Client: The target is a plasmid stabilization system protein from Planctomycetota.

Target sequence: MTYRVVVTGPAKHDIRSNLRWWAENRSAEEANRWFLGIEHEIASLQTMPLRHSLAEEAGLMVVEIRQMPFGLGRRPSHRVLYAVKDDEVIVYRVRAIRQSALSLEELQG

Starting binder: MSEEEEKLEVLFRMELAFFNLEASRFRERLREFLSSGGASPEALRRDLRALIEAAEQVLLYYEKIEEVRRRRRR

Co-folded model of the target and the binder:
Amino acid sequence: MTYRVVVTGPAKHDIRSNLRWWAENRSAEEANRWFLGIEHEIASLQTMPLRHSLAEEAGLMVVEIRQMPFGLGRRPSHRVLYAVKDDEVIVYRVRAIRQSALSLEELQG
Amino acid sequence: MSEEEEKLEVLFRMELAFFNLEASRFRERLREFLSSGGASPEALRRDLRALIEAAEQVLLYYEKIEEVRRRRRR
Repeated sequence: MTYRVVVTGPAKHDIRSNLRWWAENRSAEEANRWFLGIEHEIASLQTMPLRHSLAEEAGLMVVEIRQMPFGLGRRPSHRVLYAVKDDEVIVYRVRAIRQSALSLEELQG
Repeated sequence: MSEEEEKLEVLFRMELAFFNLEASRFRERLREFLSSGGASPEALRRDLRALIEAAEQVLLYYEKIEEVRRRRRR
């Protein structure tokens, strides 16, 4: 089954903030690789989105929050927080792995 | 191409990707609304507003890149 992927306003904000950081503090090339990488991984959630484990934030909403790790190197640097509802995958936030768990208000922006 | 322009181009591509996602979402909502009456006018309006906001970000980066190019020609 192929799911529709929806990226929320707060998730877009997270991605914008990260991309600006890469562009300003590293290079345009590294920023481009980061964005293309995370875009590709988010798009991959169109199929088998239940393959990733529940996030610590699971239980804050009626739907279960899952996390997908992402990074350019061997170790992930970020986690993508999302839920599966009906035929949609809803991406709520993109967080650095070292950041603490989100409250319900922070998850929804 | 300057380093400043390269940086703006990457951000521009990101905003284009967001615009593309919102355009696809709006197209699907519109299809539902016109064919079945299943989508509410409120849902259609919400998706349209998100698409407009995405379009505004794209235009902002067109203007930013154009400005950088103008400065280089002087």

All structures and binding effects here are computed, not measured.

If we make F18H+L21I, do we lose predicted affinity?

Consultant: Yes, predicted affinity falls sharply. In the binder's first helix, Phe18 rests against target Lys12, Ile15 and Arg16, and Leu21 against target Val7. The mutant has no reliable placement. Polar histidine may suit that patch poorly, though isoleucine could share the blame.

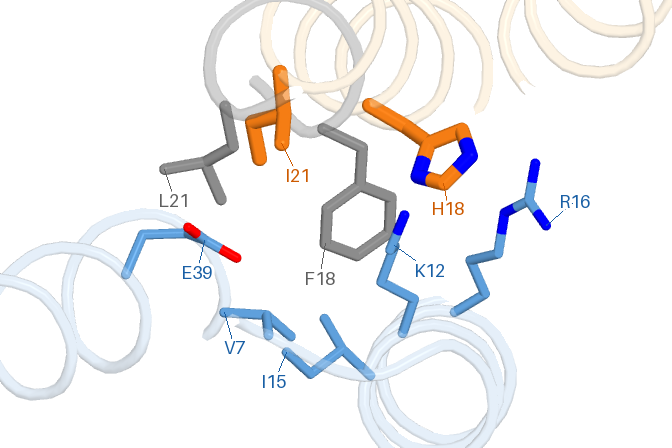
F18H+L21I near target Val7, Lys12, Ile15 and Arg16, with old side chains gray, new ones orange and target residues blue. The close-ups each come from a single predicted structure, whose polar contacts are dashed; the text follows the consensus of the predictions, so the two can differ.

Client: Compared with the parent, does M14W+E15Q+F18Y improve predicted binding?

Consultant: No, it declines steeply, and the binding position becomes uncertain. Binder Met14 nestles among target Ile15, Arg16, Leu19 and Phe35, where tryptophan may be too bulky. Glutamine also removes the charge pairing binder Glu15 with target Arg16.

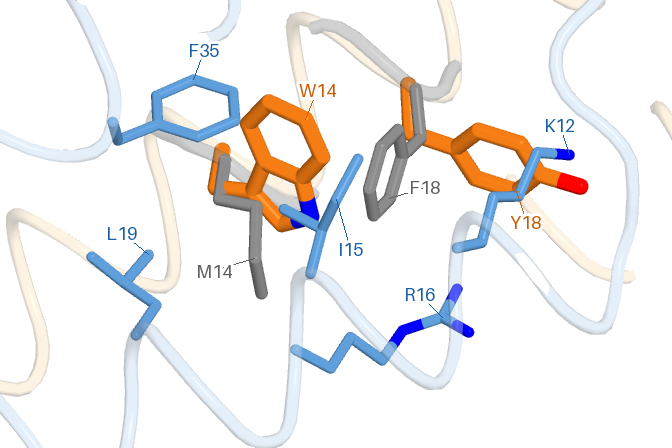
M14W and F18Y, overlaid on the parent's pose, near target Ile15, Arg16 and Phe35.

Client: Is modelled binding better after E15K+E28Y+E32S, or not?

Consultant: It's much worse, with no dependable pose. Binder Glu15 and Glu28 form salt bridges with target Arg16 and Arg4, respectively, while binder Glu32 only grazes that Arg4. Both bridging acids go, and the new lysine probably repels arginine.

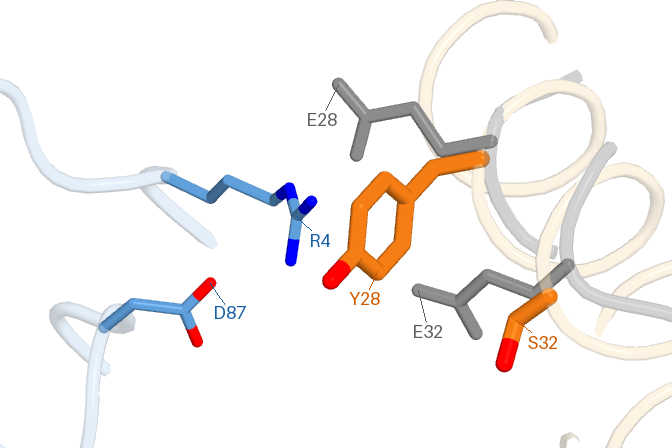
E28Y and E32S, overlaid on the parent's pose, near target Arg4 and Asp87.

Client: Tell me if V10M+E22V+R25Q compromises predicted binding.

Consultant: Yes, severely. Binder Val10 touches target Leu19, Ala28, Ala31 and Asn32; the longer methionine keeps only Leu19 and adds Ala23. Valine loses binder Glu22's salt bridge to target Lys12. Binder Gln25 trades arginine's contact with target Val6 for Arg4 and a backbone hydrogen bond to Val5, apparently too little compensation.

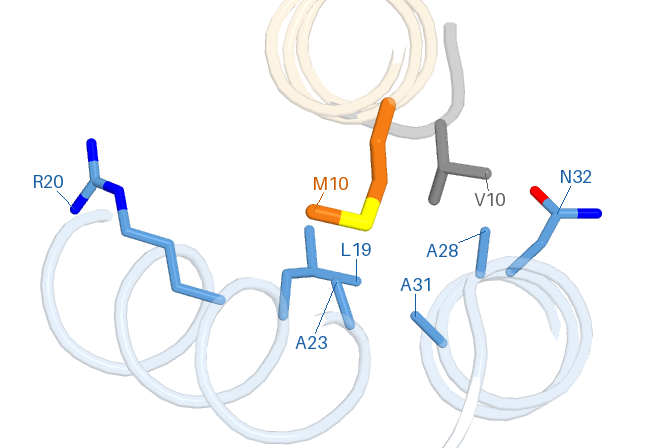
V10M near target Leu19, Ala23, Ala28 and Ala31.

Client: Does K7F+F18D+E22Y cost us predicted affinity?

Consultant: Yes, a great deal, and the mutant finds no clear position. Binder Lys7 and Glu22 give up the charges that pair with target Glu24 and Lys12, and aspartate puts a charge beside nonpolar target Ile15. Any of these could hurt.

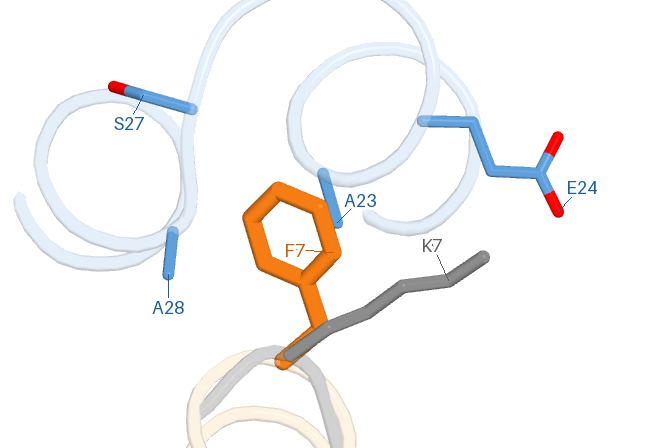
K7F, overlaid on the parent's pose, near target Ala23 and Glu24.

Client: Does M14Y+E15D improve on the parent's computed binding?

Consultant: No, it drops a long way, leaving the pose unresolved. A rigid ring may not fit where binder Met14 bends between target Leu19 and Phe35. Aspartate keeps binder Glu15's charge but has less reach.

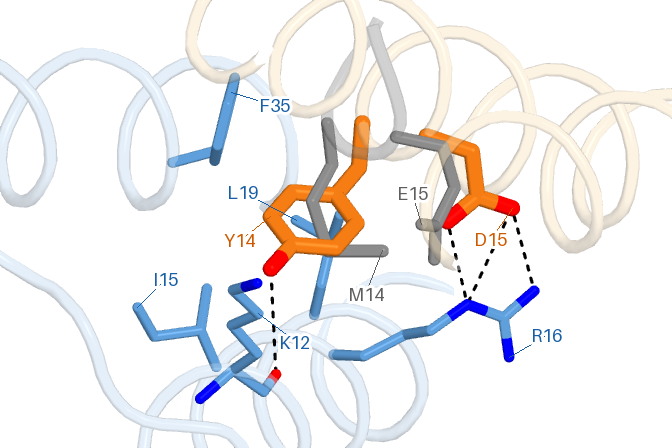
M14Y+E15D near target Arg16, Leu19 and Phe35.

Client: Is predicted binding better after E32Q+Q57H?

Consultant: Better, yes. On the binder's second helix, Gln57 only brushes target Arg16, whereas histidine lies against it and makes a hydrogen bond. Binder Gln32 has no lasting contact. Histidine is the likelier contributor, though neither substitution appears alone. This mutant becomes the parent.

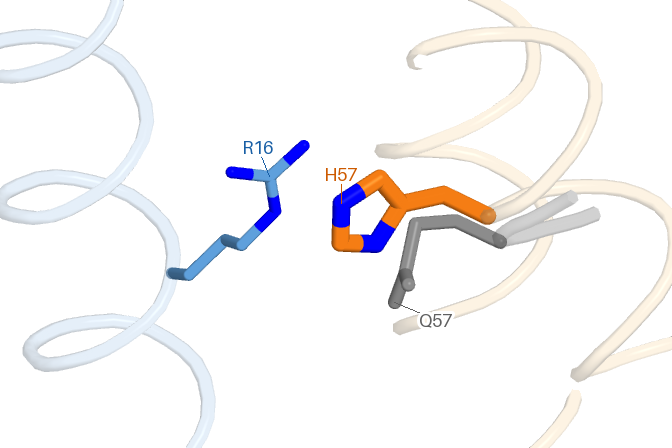
Q57H beside target Arg16.

Client: Tell me if K7R+E15D+R29F weakens modelled binding.

Consultant: It does, greatly. Binder Arg7 keeps lysine's contacts with target Ala23 and Glu24. Binder Asp15 still bridges to target Arg16 but no longer packs against it, and phenylalanine loses binder Arg29's faint contact with target Glu88. These small changes don't explain so large a drop.

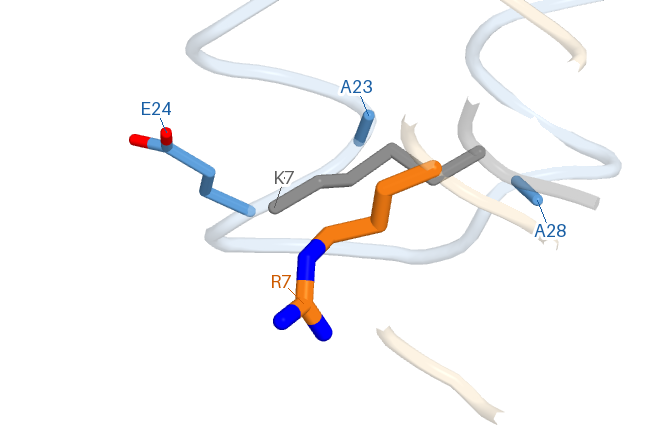
K7R near target Ala23 and Glu24.

Client: If we make E15G+R25D, does predicted affinity fall?

Consultant: Yes, steeply, and no convincing complex emerges. Glycine removes the bridge to target Arg16 and may loosen the helix. In this parent, binder Arg25 lies on target strand residues Arg4 and Val6 and pairs with Glu88, which aspartate would probably repel.

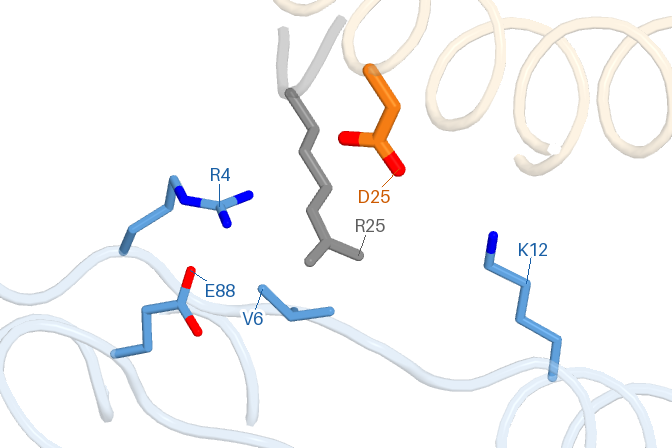
R25D near target Arg4, Val6 and Glu88.

Client: Against the parent, is R13E+M14F expected to bind more tightly?

Consultant: No, far more weakly, with its placement in doubt. Binder Arg13 only skims target Phe35, so suspicion falls on another ring replacing binder Met14, although the charge reversal could also matter.

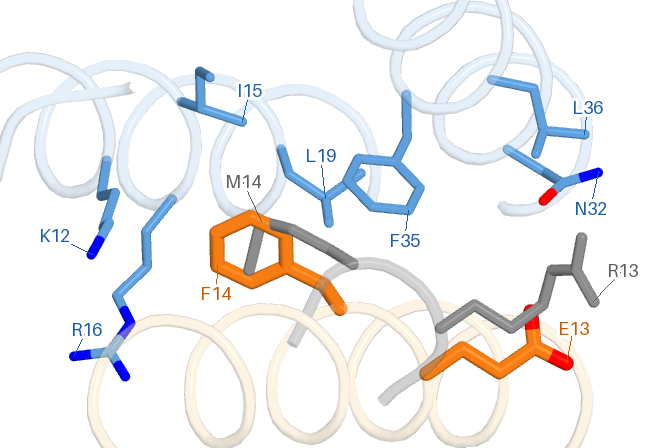
R13E+M14F near target Ile15, Leu19 and Phe35.

Client: Is computed binding better with A17Y+R25F, or not?

Consultant: It's worse. Binder Tyr17 keeps alanine's contact with target Phe35 and reaches Glu39. Binder Phe25 still covers target Arg4 and Val6 but cannot pair with Glu88, a loss that may outweigh the added packing.

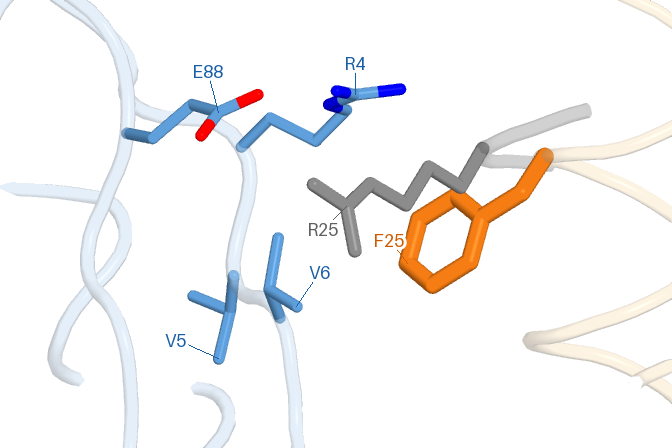
R25F near target Arg4, Val6 and Glu88.

Client: Tell me if L11D+E22F undermines predicted binding.

Consultant: Yes, badly, and the pose is unclear. Aspartate replaces binder Leu11's oily contact with target Leu19 with a charge, while phenylalanine cannot reproduce binder Glu22's bridge to target Lys12. Both are plausibly costly.

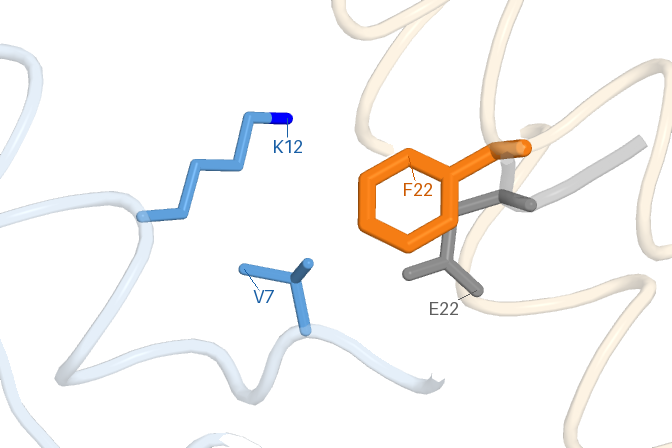
E22F near target Val7 and Lys12.

Client: With V10I+R13Q+R29M, do we lose modelled affinity?

Consultant: Yes, it falls. Binder Ile10 keeps valine's contacts except target Ala31, hinting at a snug site. Binder Gln13, like arginine, hardly meets target Phe35, and binder Met29 loses the marginal contact with target Glu88. The cause remains uncertain.

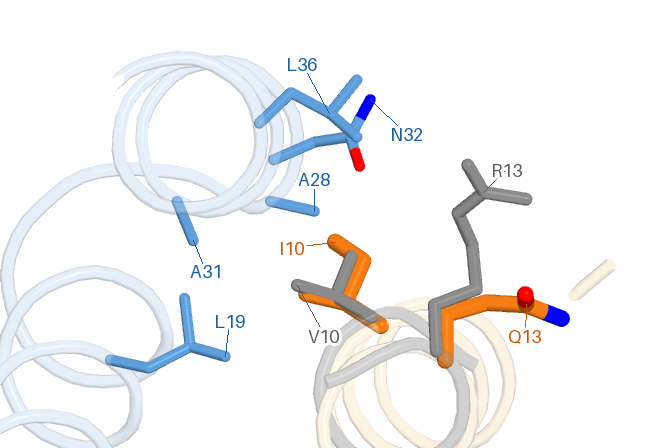
V10I and R13Q near target Leu19, Ala31 and Asn32.

Client: Does L11Y+A17S+E28D improve predicted binding over the parent?

Consultant: Yes, it improves. Binder Tyr11 spans target Leu19, Arg20 and Ala23, where leucine touches only Leu19. Binder Ser17 stays against target Phe35 and hydrogen-bonds to Glu39. Binder Asp28 forms a salt bridge with target Arg4, which the parent's glutamate merely lies against. Binder Arg13 also pairs with target Glu39, and binder Ser24 hydrogen-bonds to target Arg4. No substitution earns sole credit, and all three carry forward.

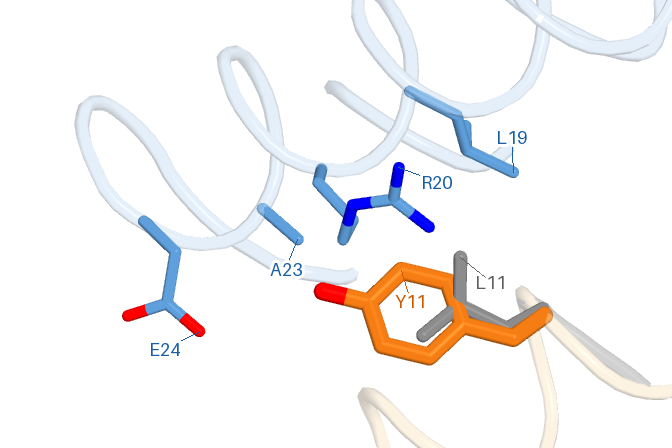
L11Y near target Leu19, Arg20 and Ala23.

Client: Is predicted binding better after Y11R+M14F+E22K?

Consultant: No, it's far worse, without a trustworthy pose. Binder Arg11 and Lys22 would bring positive charge toward target Arg20 and Lys12, probably causing repulsion, and a ring again displaces binder Met14.

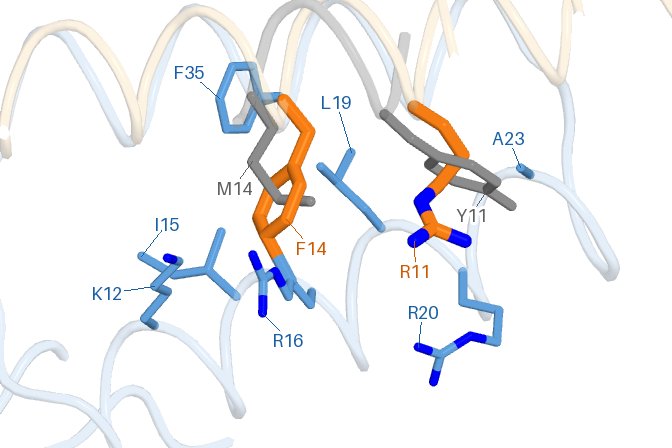
Y11R and M14F near target Leu19, Arg20 and Phe35.

Client: Tell me if S17L+F18M compromises computed binding.

Consultant: Yes, heavily. Binder Leu17 still touches target Phe35 but cannot hydrogen-bond to Glu39, and binder Met18 keeps phenylalanine's partners. The Arg13 bridge and Ser24 hydrogen bond on the binder also vanish, suggesting that the polar network is disturbed.

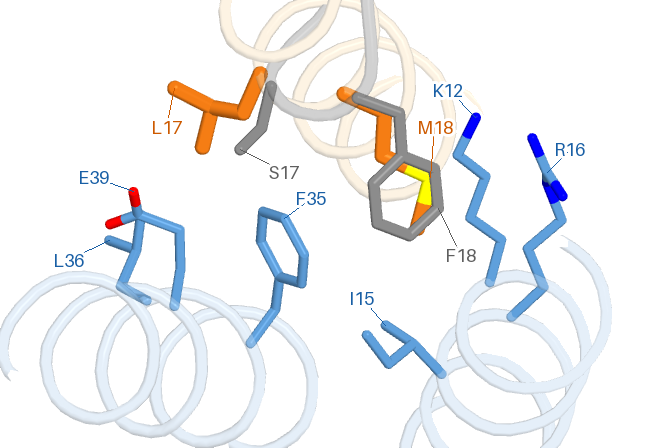
S17L+F18M near target Ile15, Phe35 and Glu39.

Client: Which design comes out best overall?

Consultant: The one carrying L11Y+A17S+E28D+E32Q+Q57H. It is predicted to bind far better than the starting binder, with a confidently modelled interface.

Final sequence: MSEEEEKLEVYFRMELSFFNLEASRFRDRLRQFLSSGGASPEALRRDLRALIEAAEHVLLYYEKIEEVRRRRRR

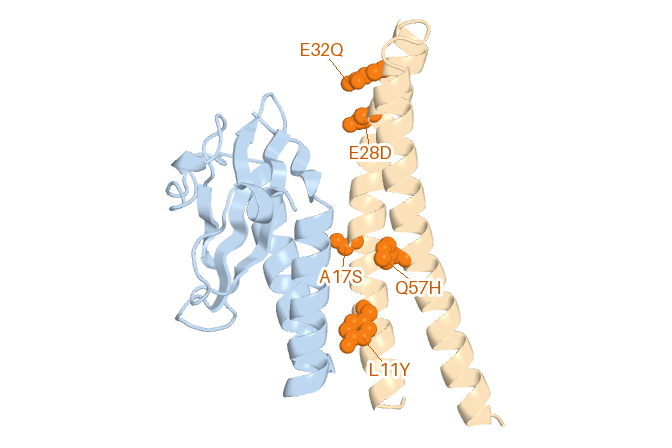
The final complex, with the target pale blue, the binder pale orange and substituted side chains as orange spheres.

Client: What does this target want from a binder?

Consultant: The predictions favor a nonpolar stripe along the binder's first helix: compact Val10, broad Tyr11, flexible Met14, aromatic Phe18 and Leu21, covering target Val7, Ile15, Leu19 and Phe35.

Around it, they favor matched charges: binder Glu15, Glu22 and Asp28 facing target Arg16, Lys12 and Arg4, and binder Lys7, Arg13 and Arg25 facing target Glu24, Glu39 and Glu88. Binder Ser17, Ser24 and His57 supply small polar groups or a ring against target Glu39, Arg4 and Arg16, respectively.

They disfavor rings at binder position 14, charges at 11 or 18, larger side chains at 10, and removing or reversing the charges at 15, 22 and 25. Every mutant combines substitutions, so each single-position preference is an inference.